Biochemist: A phenylalanine sits in a loop of this target, between an asparagine and an arginine, beside a largely hydrophobic helical surface. The target is a PH domain-containing protein from Bacteroidota: MKKQLSTSMTFFYKYIFPTVWLTGFGLGSIMVVFSEGIEGLPFFIGFFIGFFIFYHTSFRAKEVYIDDEFLYVSNFRRSIQVPLRKVKAVSEIYFWSPTLIFVEFSEPTDFGKKILFIAYFQMFPTYPHPARKEIEQRI

The starting design is an 84-residue minibinder: QYFKYYSYYNPDFEKELKKLDKKNKKQFKFLIKVKIILIKIQIKVVKKLIKKQKKGGISEKKVIIVVILLIIFNIIHILVIIKY

Co-folded model of the target and the binder:
């Protein structure tokens, strides 16, 4: 039986939140520049910083499941299954909630050599995240 | 590719893929609805700027720049959604 390691809100964090944030911040920045002139330029810088962050994190987030033999990875349009023996390393960033977990493979996959996902919510956060432990104890 | 070959020989994996595909289509329909609403808002902003340009409040060049930026943003955004 497969267990979900990623948050059930992965689609929201991957697509909905960045789309709304970038459109709102982008339009707001445009309106400030056209009413305040060059004093609005910091807002454009903030917009591009936000886009850079989303491009390297949220947009790359995957939906991830695990069983005894495979890691299942989906970008909501296509899915792969990777044998757990092909997982080289697992790491996490615990700076803000939610926790980002990175999985490096020994060989390139359709999603590249490294993927990331947003781990499921913990009411009482621990380190390392249980989703990371689930992967590590099976490799 | 190796993992595609692997999924072909695992029928339980294909069954789970079909379940995800149905759920994912519903989620993407919602994303499209959100995107359409945001595009309508962008159009409203452009219409406001065109009115201001006709009254002489801003230059035609500034309106053209905004339109180009919105087009580029929307193209890049769609490409990112498709790729990742």
């Amino acid at each position: 039986m497969k267990k979900q390691l990623s948050t059930s809100m992965t689609f929201f964090y991957k697509y909905i939140f960045p789309t709304v944030w970038l459109t709102g911040f982008g339009l707001g920045s445009i309106m400030v520049v056209f009413s305040e002139g060059i004093e609005g330029l910091p807002f454009f810088i903030g917009f591009f910083i936000g886009f850079f962050i989303f491009y390297h994190t949220s947009f790359r987030a995957k939906e991830v499941y695990i069983d005894d033999e495979f890691l299942y990875v989906s970008n909501f349009r296509r899915s792969i299954q990777v044998p757990l023996r092909k997982v080289k390393a697992v790491s996490e960033i615990y700076f803000w909630s939610p926790t980002l977990i990175f999985v490096e493979f020994s060989e390139p996959t359709d999603f590249g050599k490294k993927i990331l996902f947003i781990a499921y919510f913990q009411m009482f956060p621990t380190y390392p995240h249980p989703a990371r432990k689930e992967i590590e104890q099976r490799i | 590719q190796y993992f595609k070959y692997y999924s072909y020989y695992n029928p339980d994996f294909e069954k789970e893929l079909k379940k995800l595909d149905k759920k994912n289509k519903k989620q993407f329909k919602f994303l499209i609805k959100v995107k359409i609403i945001l595009i309508k808002i962008q159009i409203k902003v452009v219409k406001k700027l065109i009115k201001k340009q006709k009254k002489g409040g801003i230059s035609e060049k500034k309106v053209i720049i905004v339109v180009i930026l919105l087009i580029i943003f929307n193209i890049i955004h769609i490409l990112v959604i498709i790729k990742y």

Structural biologist: That is the target's Phe76, which meets the binder's second helix, while the second and third helices together lie along the helical surface. All the structures and outcomes here are computed predictions, plausible but not verified by measurement.

Biochemist: How does Tyr84Phe, at the binder's C-terminus, alter the interaction?

Structural biologist: The predicted interaction is greatly enhanced. Tyr84 hydrogen-bonds to the target's Tyr55 and Arg60 and rests against both. Phe84 gives up those bonds and a backbone bond to target Lys14, but keeps the packing and adds target Phe59. Nearby, binder Val80 reaches target Phe51, and binder Lys83 now hydrogen-bonds to Tyr55. A plain ring seems to suit this aromatic patch, and the mutation is carried forward.

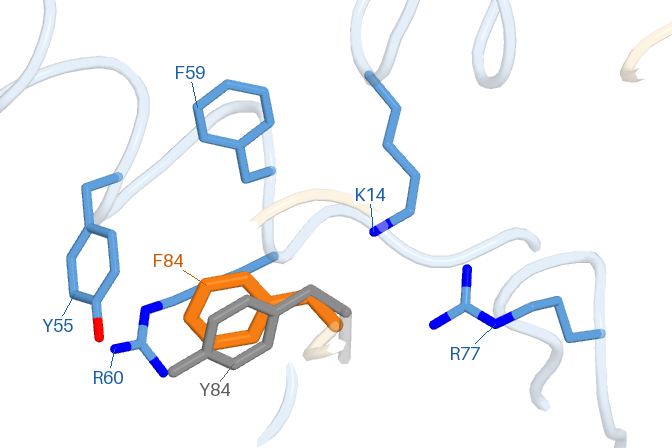
Tyr84Phe, with the old side chain gray, the new one orange, and target Lys14, Tyr55, Phe59, Arg60 and Arg77 blue. Dashes in these pictures mark polar contacts in a single prediction; only those that persist from model to model count as bonds in the text.

Biochemist: Does Phe3Tyr, in the first helix, make that binder stick better?

Structural biologist: No, predicted binding stays roughly where it was. In the best design so far, Phe3 lies against target Ser79, whereas Tyr3 finds no lasting partner. Binder Leu49 also leaves target Phe34. Neither contact appears decisive, and Phe3 stays.

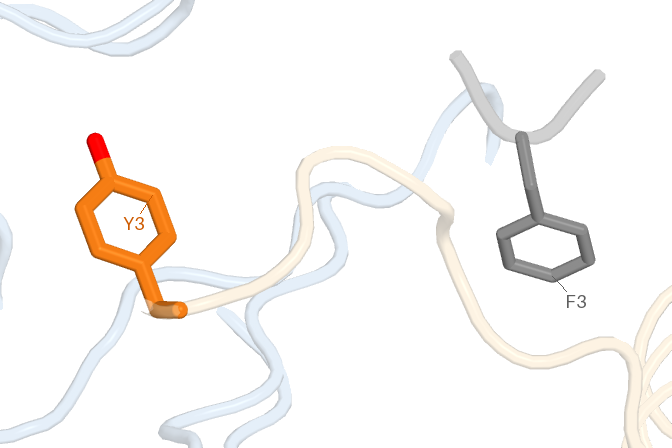
Phe3Tyr, with the old binder laid onto the new pose and no target residue near enough to draw.

Biochemist: What does Phe73Thr, in the third helix, do to the interaction?

Structural biologist: It loosens the modelled interaction sharply. Phe73 nestles against the target's Leu22, Thr23 and Phe47, while threonine only grazes Phe47 and is probably too short to cover this patch. The hydrogen bonds from binder Asn24 and Lys83 to the target disappear too.

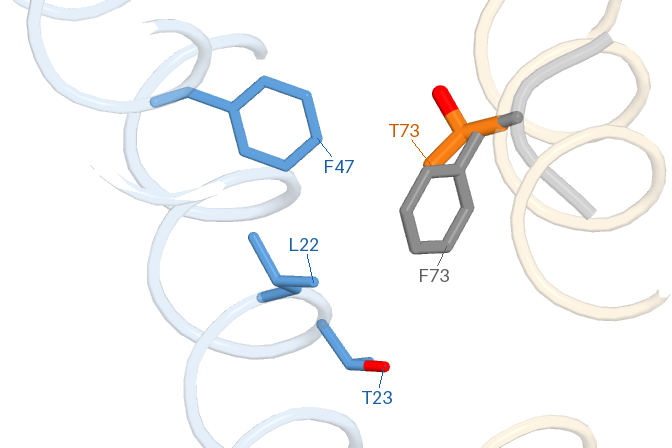
Phe73Thr beside target Leu22, Thr23 and Phe47.

Biochemist: Say we put in Phe73Glu instead. Gain, loss, or no real change?

Structural biologist: A large predicted loss. The variant cannot be placed reliably on the target, so its contacts are unknown. Presumably a carboxylate is costly to bury where the ring met mostly nonpolar groups.

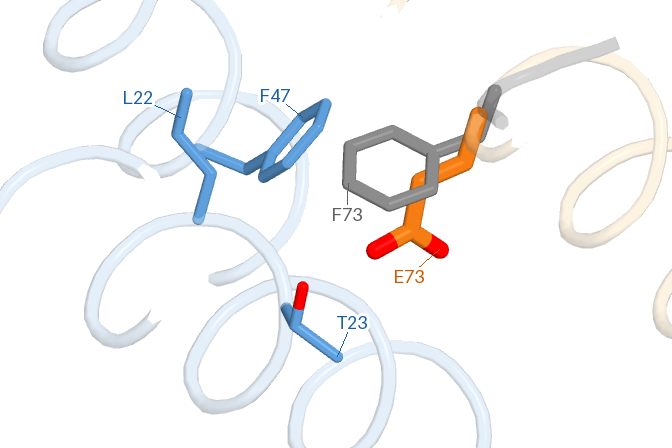
Phe73Glu laid onto the earlier design's pose, with target Leu22, Thr23 and Phe47.

Biochemist: Is binding impaired by Phe3Trp?

Structural biologist: No, it is predicted to be preserved. In place of target Ser79, the larger ring meets the target's Val82, Pro83, Lys86, Glu107, Pro108 and Thr109. That broader contact brings no clear benefit, which suggests that this position contributes little. The mutation is not kept.

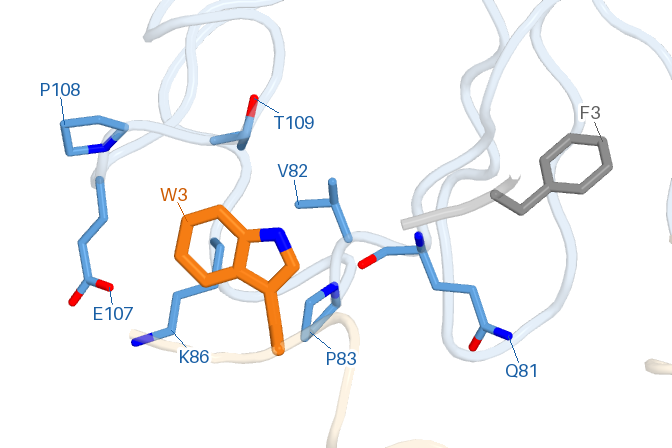
Phe3Trp, with the old binder laid onto the new pose, near target Val82, Pro83, Lys86 and Glu107 to Thr109.

Biochemist: How does Leu20Gln, in the second helix, change the interaction?

Structural biologist: The computed interaction is enhanced. Both leucine and glutamine merely brush target Glu63, so the contacts don't explain the gain. A polar amide may be more comfortable beside a charged residue at the rim. Gln20 joins Phe84 in the best design so far.

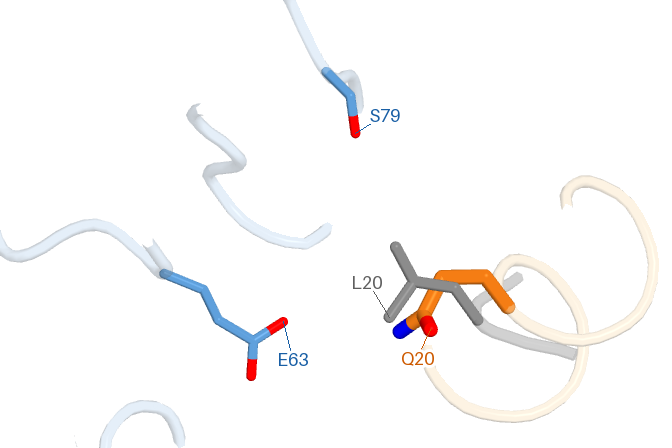
Leu20Gln with target Glu63 and Ser79.

Biochemist: Does Phe84Trp make this design hold on better?

Structural biologist: No, it makes predicted binding much worse. Tryptophan still lies against the target's Tyr55 and Arg60 but loses Phe59, and its backbone hydrogen bonding moves from target Asn75 to Lys14 and Tyr15. Binder Val80 loses target Phe51 and Tyr55, and binder Lys83 loses its bond to Tyr55, although binder Leu69 gains target Phe44. The bulkier ring apparently unsettles its neighbours.

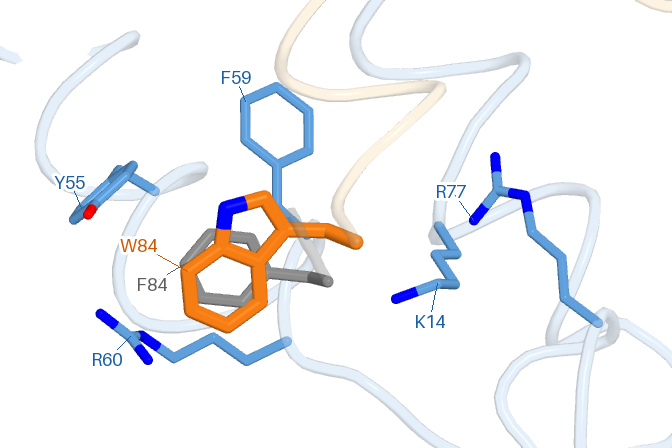
Phe84Trp among target Lys14, Tyr55, Phe59, Arg60 and Arg77.

Biochemist: What does Phe73Trp do to the interaction?

Structural biologist: Nothing notable; the modelled interaction holds. The indole keeps the packing with target Leu22 and Phe47, reaches Phe51, and trades packing against Thr23 for a hydrogen bond. There seems to be room for a larger aromatic but no reward for it, so Phe73 remains.

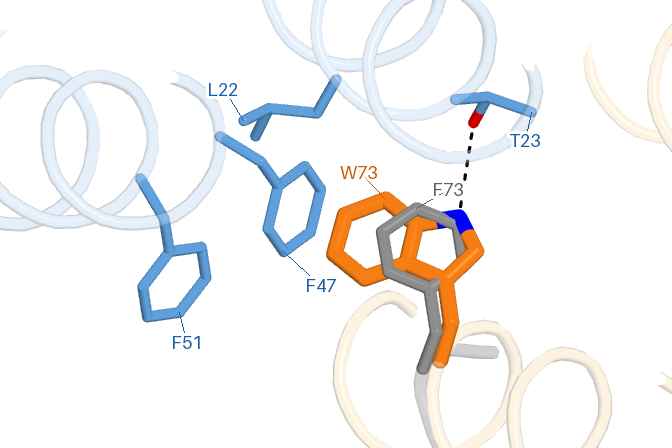
Phe73Trp with target Leu22, Thr23, Phe47 and Phe51.

Biochemist: Suppose we make Val80Ile, late in the third helix. Gain, loss, or neither?

Structural biologist: No real change is predicted. Isoleucine touches the same target rings as valine: Phe51, Tyr55 and Phe59. Elsewhere, binder Glu16 forms a salt bridge with target Lys2 and binder Leu70 meets target Leu27. Either branched side chain appears adequate, and valine stays.

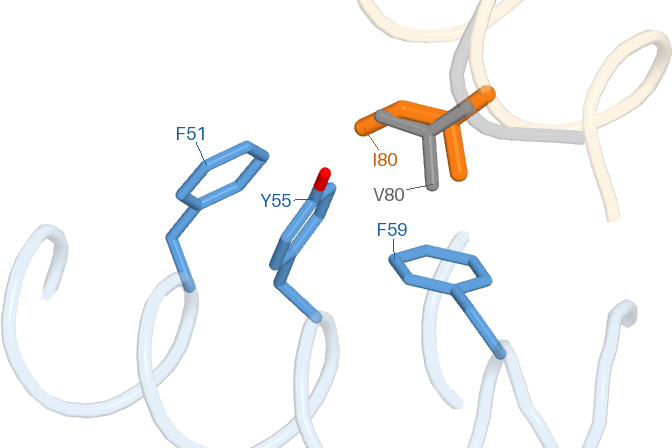
Val80Ile with target Phe51, Tyr55 and Phe59.

Biochemist: Does Phe73Tyr impair binding?

Structural biologist: No, binding is expected to be preserved. Tyrosine retains the ring's contacts with target Leu22, Thr23 and Phe47 and adds hydrogen bonds to Thr23, including its backbone. Those bonds may only repay the cost of taking the hydroxyl out of water. Phe73 is retained.

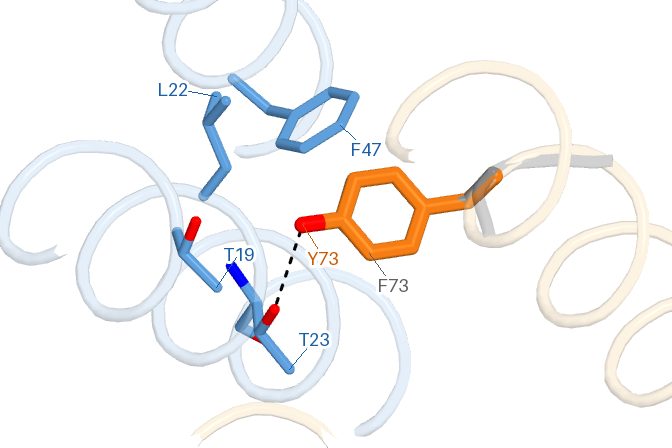
Phe73Tyr beside target Thr19, Leu22, Thr23 and Phe47.

Biochemist: This round brings Leu38Lys, in the second helix. How does it alter the interaction?

Structural biologist: The predicted interaction is greatly diminished. Leu38 sits against the target's Thr19, Val20 and Thr23. With lysine, no trustworthy arrangement of the complex emerges, so I can only infer that a charge fits poorly on this uncharged surface.

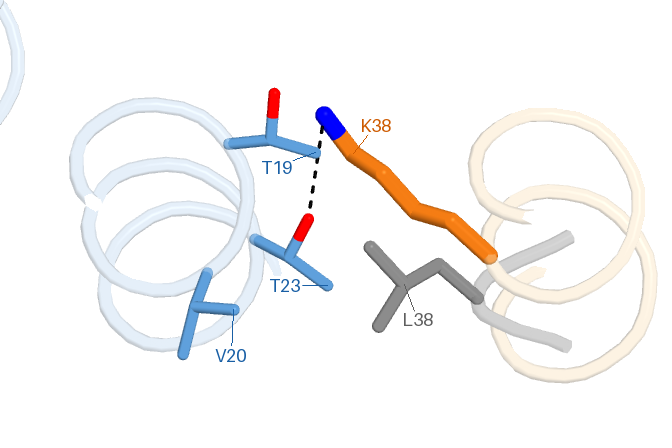
Leu38Lys with target Thr19, Val20 and Thr23.

Biochemist: Does Leu31Trp, in the same helix, make the binder stick better?

Structural biologist: No, computed binding is far worse. Leucine fits among the target's Phe11, Tyr15 and Ile16; tryptophan keeps only Tyr15 of these and hydrogen-bonds to Thr19. Binder Asn24 loses its bond to the backbone of target Phe76, and binder Phe28 and Val80 lose target Phe11 and Phe51, respectively. New contacts form, including binder His77 and Ile81 with target Phe59, so the extra bulk probably shifts how both helices sit.

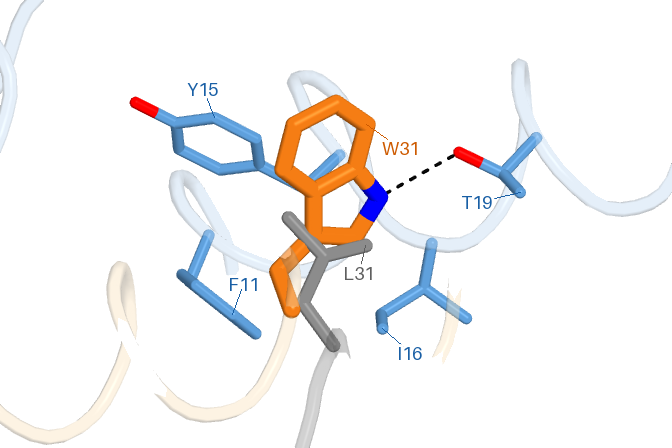
Leu31Trp among target Phe11, Tyr15, Ile16 and Thr19.

Biochemist: What does Val80Ala do to the interaction?

Structural biologist: It loosens it in the prediction. Valine spans target Phe51, Tyr55 and Phe59, but alanine reaches only Phe59, and binder Ile58 also parts from target Phe34. Since isoleucine is tolerated, this position seems to need more hydrophobic bulk than a methyl group.

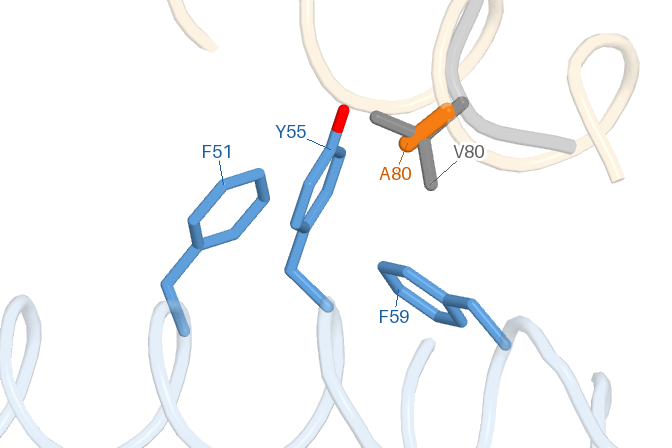
Val80Ala beside target Phe51, Tyr55 and Phe59.

Biochemist: Say we build Phe28Ile into the second helix. Gain, loss, or no real change?

Structural biologist: No real change in modelled binding. Phe28 presses against the target's Phe11, Tyr15, Phe76 and Arg77, whereas isoleucine only skims Phe11, Phe76 and Arg77. Binder Leu70 picks up target Leu27, but the contacts don't readily explain why losing the ring costs so little. Phe28 stays.

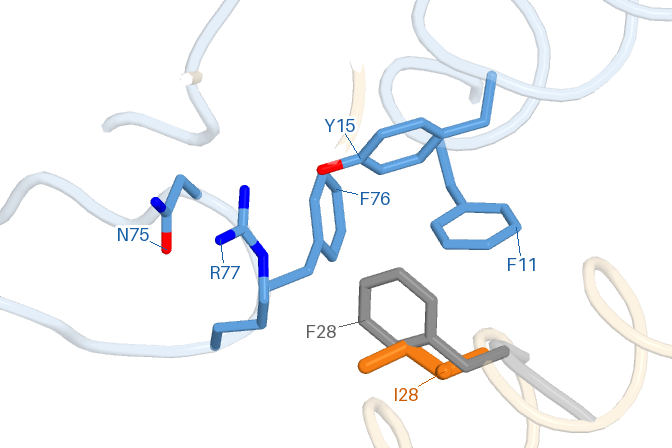
Phe28Ile with target Phe11, Tyr15, Asn75, Phe76 and Arg77.

Biochemist: Is binding impaired by Phe84Asn?

Structural biologist: Yes, severely, according to the prediction. Asparagine keeps target Phe59 but loses the packing with Tyr55 and Arg60, and its backbone bonds to target Lys14 and Tyr15 instead of Asn75. As with tryptophan here, binder Val80 loses target Phe51 and binder Lys83 loses its bond to Tyr55. Both size and a nonpolar character appear to matter.

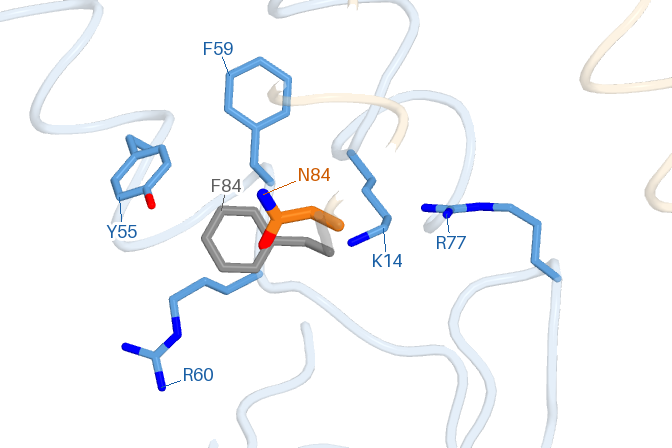
Phe84Asn among target Lys14, Tyr55, Phe59, Arg60 and Arg77.

Biochemist: How does Val34Leu, in the binder's second helix, affect the interaction?

Structural biologist: The computed interaction is strongly diminished. Valine has only a glancing contact with target Val20, and leucine has equally faint ones with Ile16 and Val20. Binder Phe73 loses target Thr23, binder Val63 replaces Lys62 against target Phe34, and binder Phe84 gains a backbone bond to target Lys14. The longer side chain may nudge the helices, but the local contacts don't account for so large a drop.

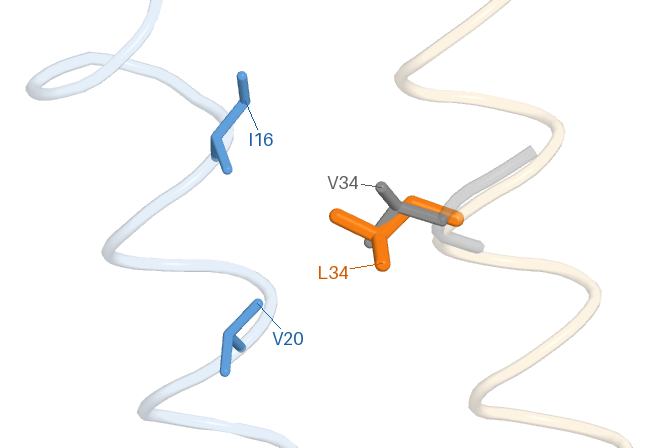
Val34Leu with target Ile16 and Val20.

Biochemist: Does Gln27Tyr, earlier in that helix, improve the binder's grip?

Structural biologist: No, predicted binding stays about the same. Glutamine rests on target Phe11; tyrosine keeps that contact and adds target Phe76, while binder Leu70 gains target Leu27. The extra aromatic contact seems dispensable, and Gln27 remains.

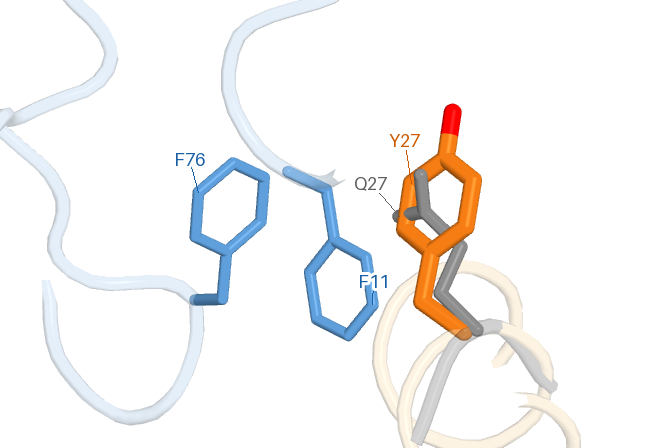
Gln27Tyr beside target Phe11 and Phe76.

Biochemist: Which design comes out best overall?

Structural biologist: The one carrying Tyr84Phe/Leu20Gln, which is predicted to bind far better than the start and has a confidently modelled interface. Its sequence is: QYFKYYSYYNPDFEKELKKQDKKNKKQFKFLIKVKIILIKIQIKVVKKLIKKQKKGGISEKKVIIVVILLIIFNIIHILVIIKF

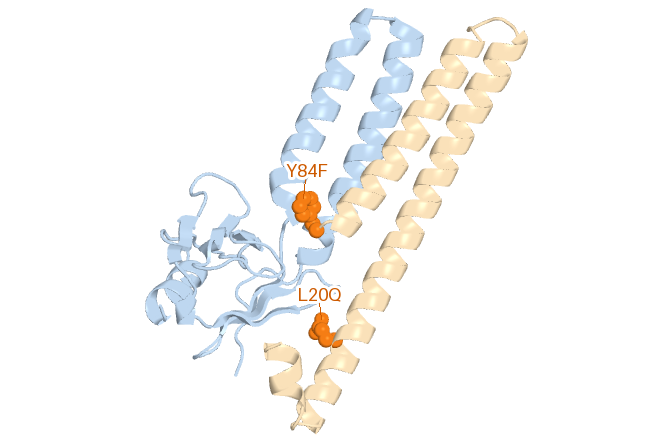
The final complex, with the target pale blue, the binder pale orange, and the Tyr84Phe/Leu20Gln side chains as orange spheres.

Biochemist: So what does this target want from a binder?

Structural biologist: The predictions favor well-sized hydrophobic side chains along the binder's second and third helices and at its C-terminus. Position 84 does best with phenylalanine against target Tyr55, Phe59 and Arg60. Position 73 wants an aromatic ring against target Leu22, Thr23 and Phe47, whether phenylalanine, tyrosine or tryptophan. Position 80 takes valine or isoleucine against target Phe51, Tyr55 and Phe59. In the second helix, they favor leucine at 31 and 38, valine at 34 and glutamine at 20, though each rests on a single comparison.

Binder positions 3, 27 and 28 tolerate the changes tried, and extra contacts alone do not ensure better predicted binding. The predictions argue against glutamate at 73 or lysine at 38, against small side chains at 73, 80 or 84, and against added bulk at 31, 34 or 84.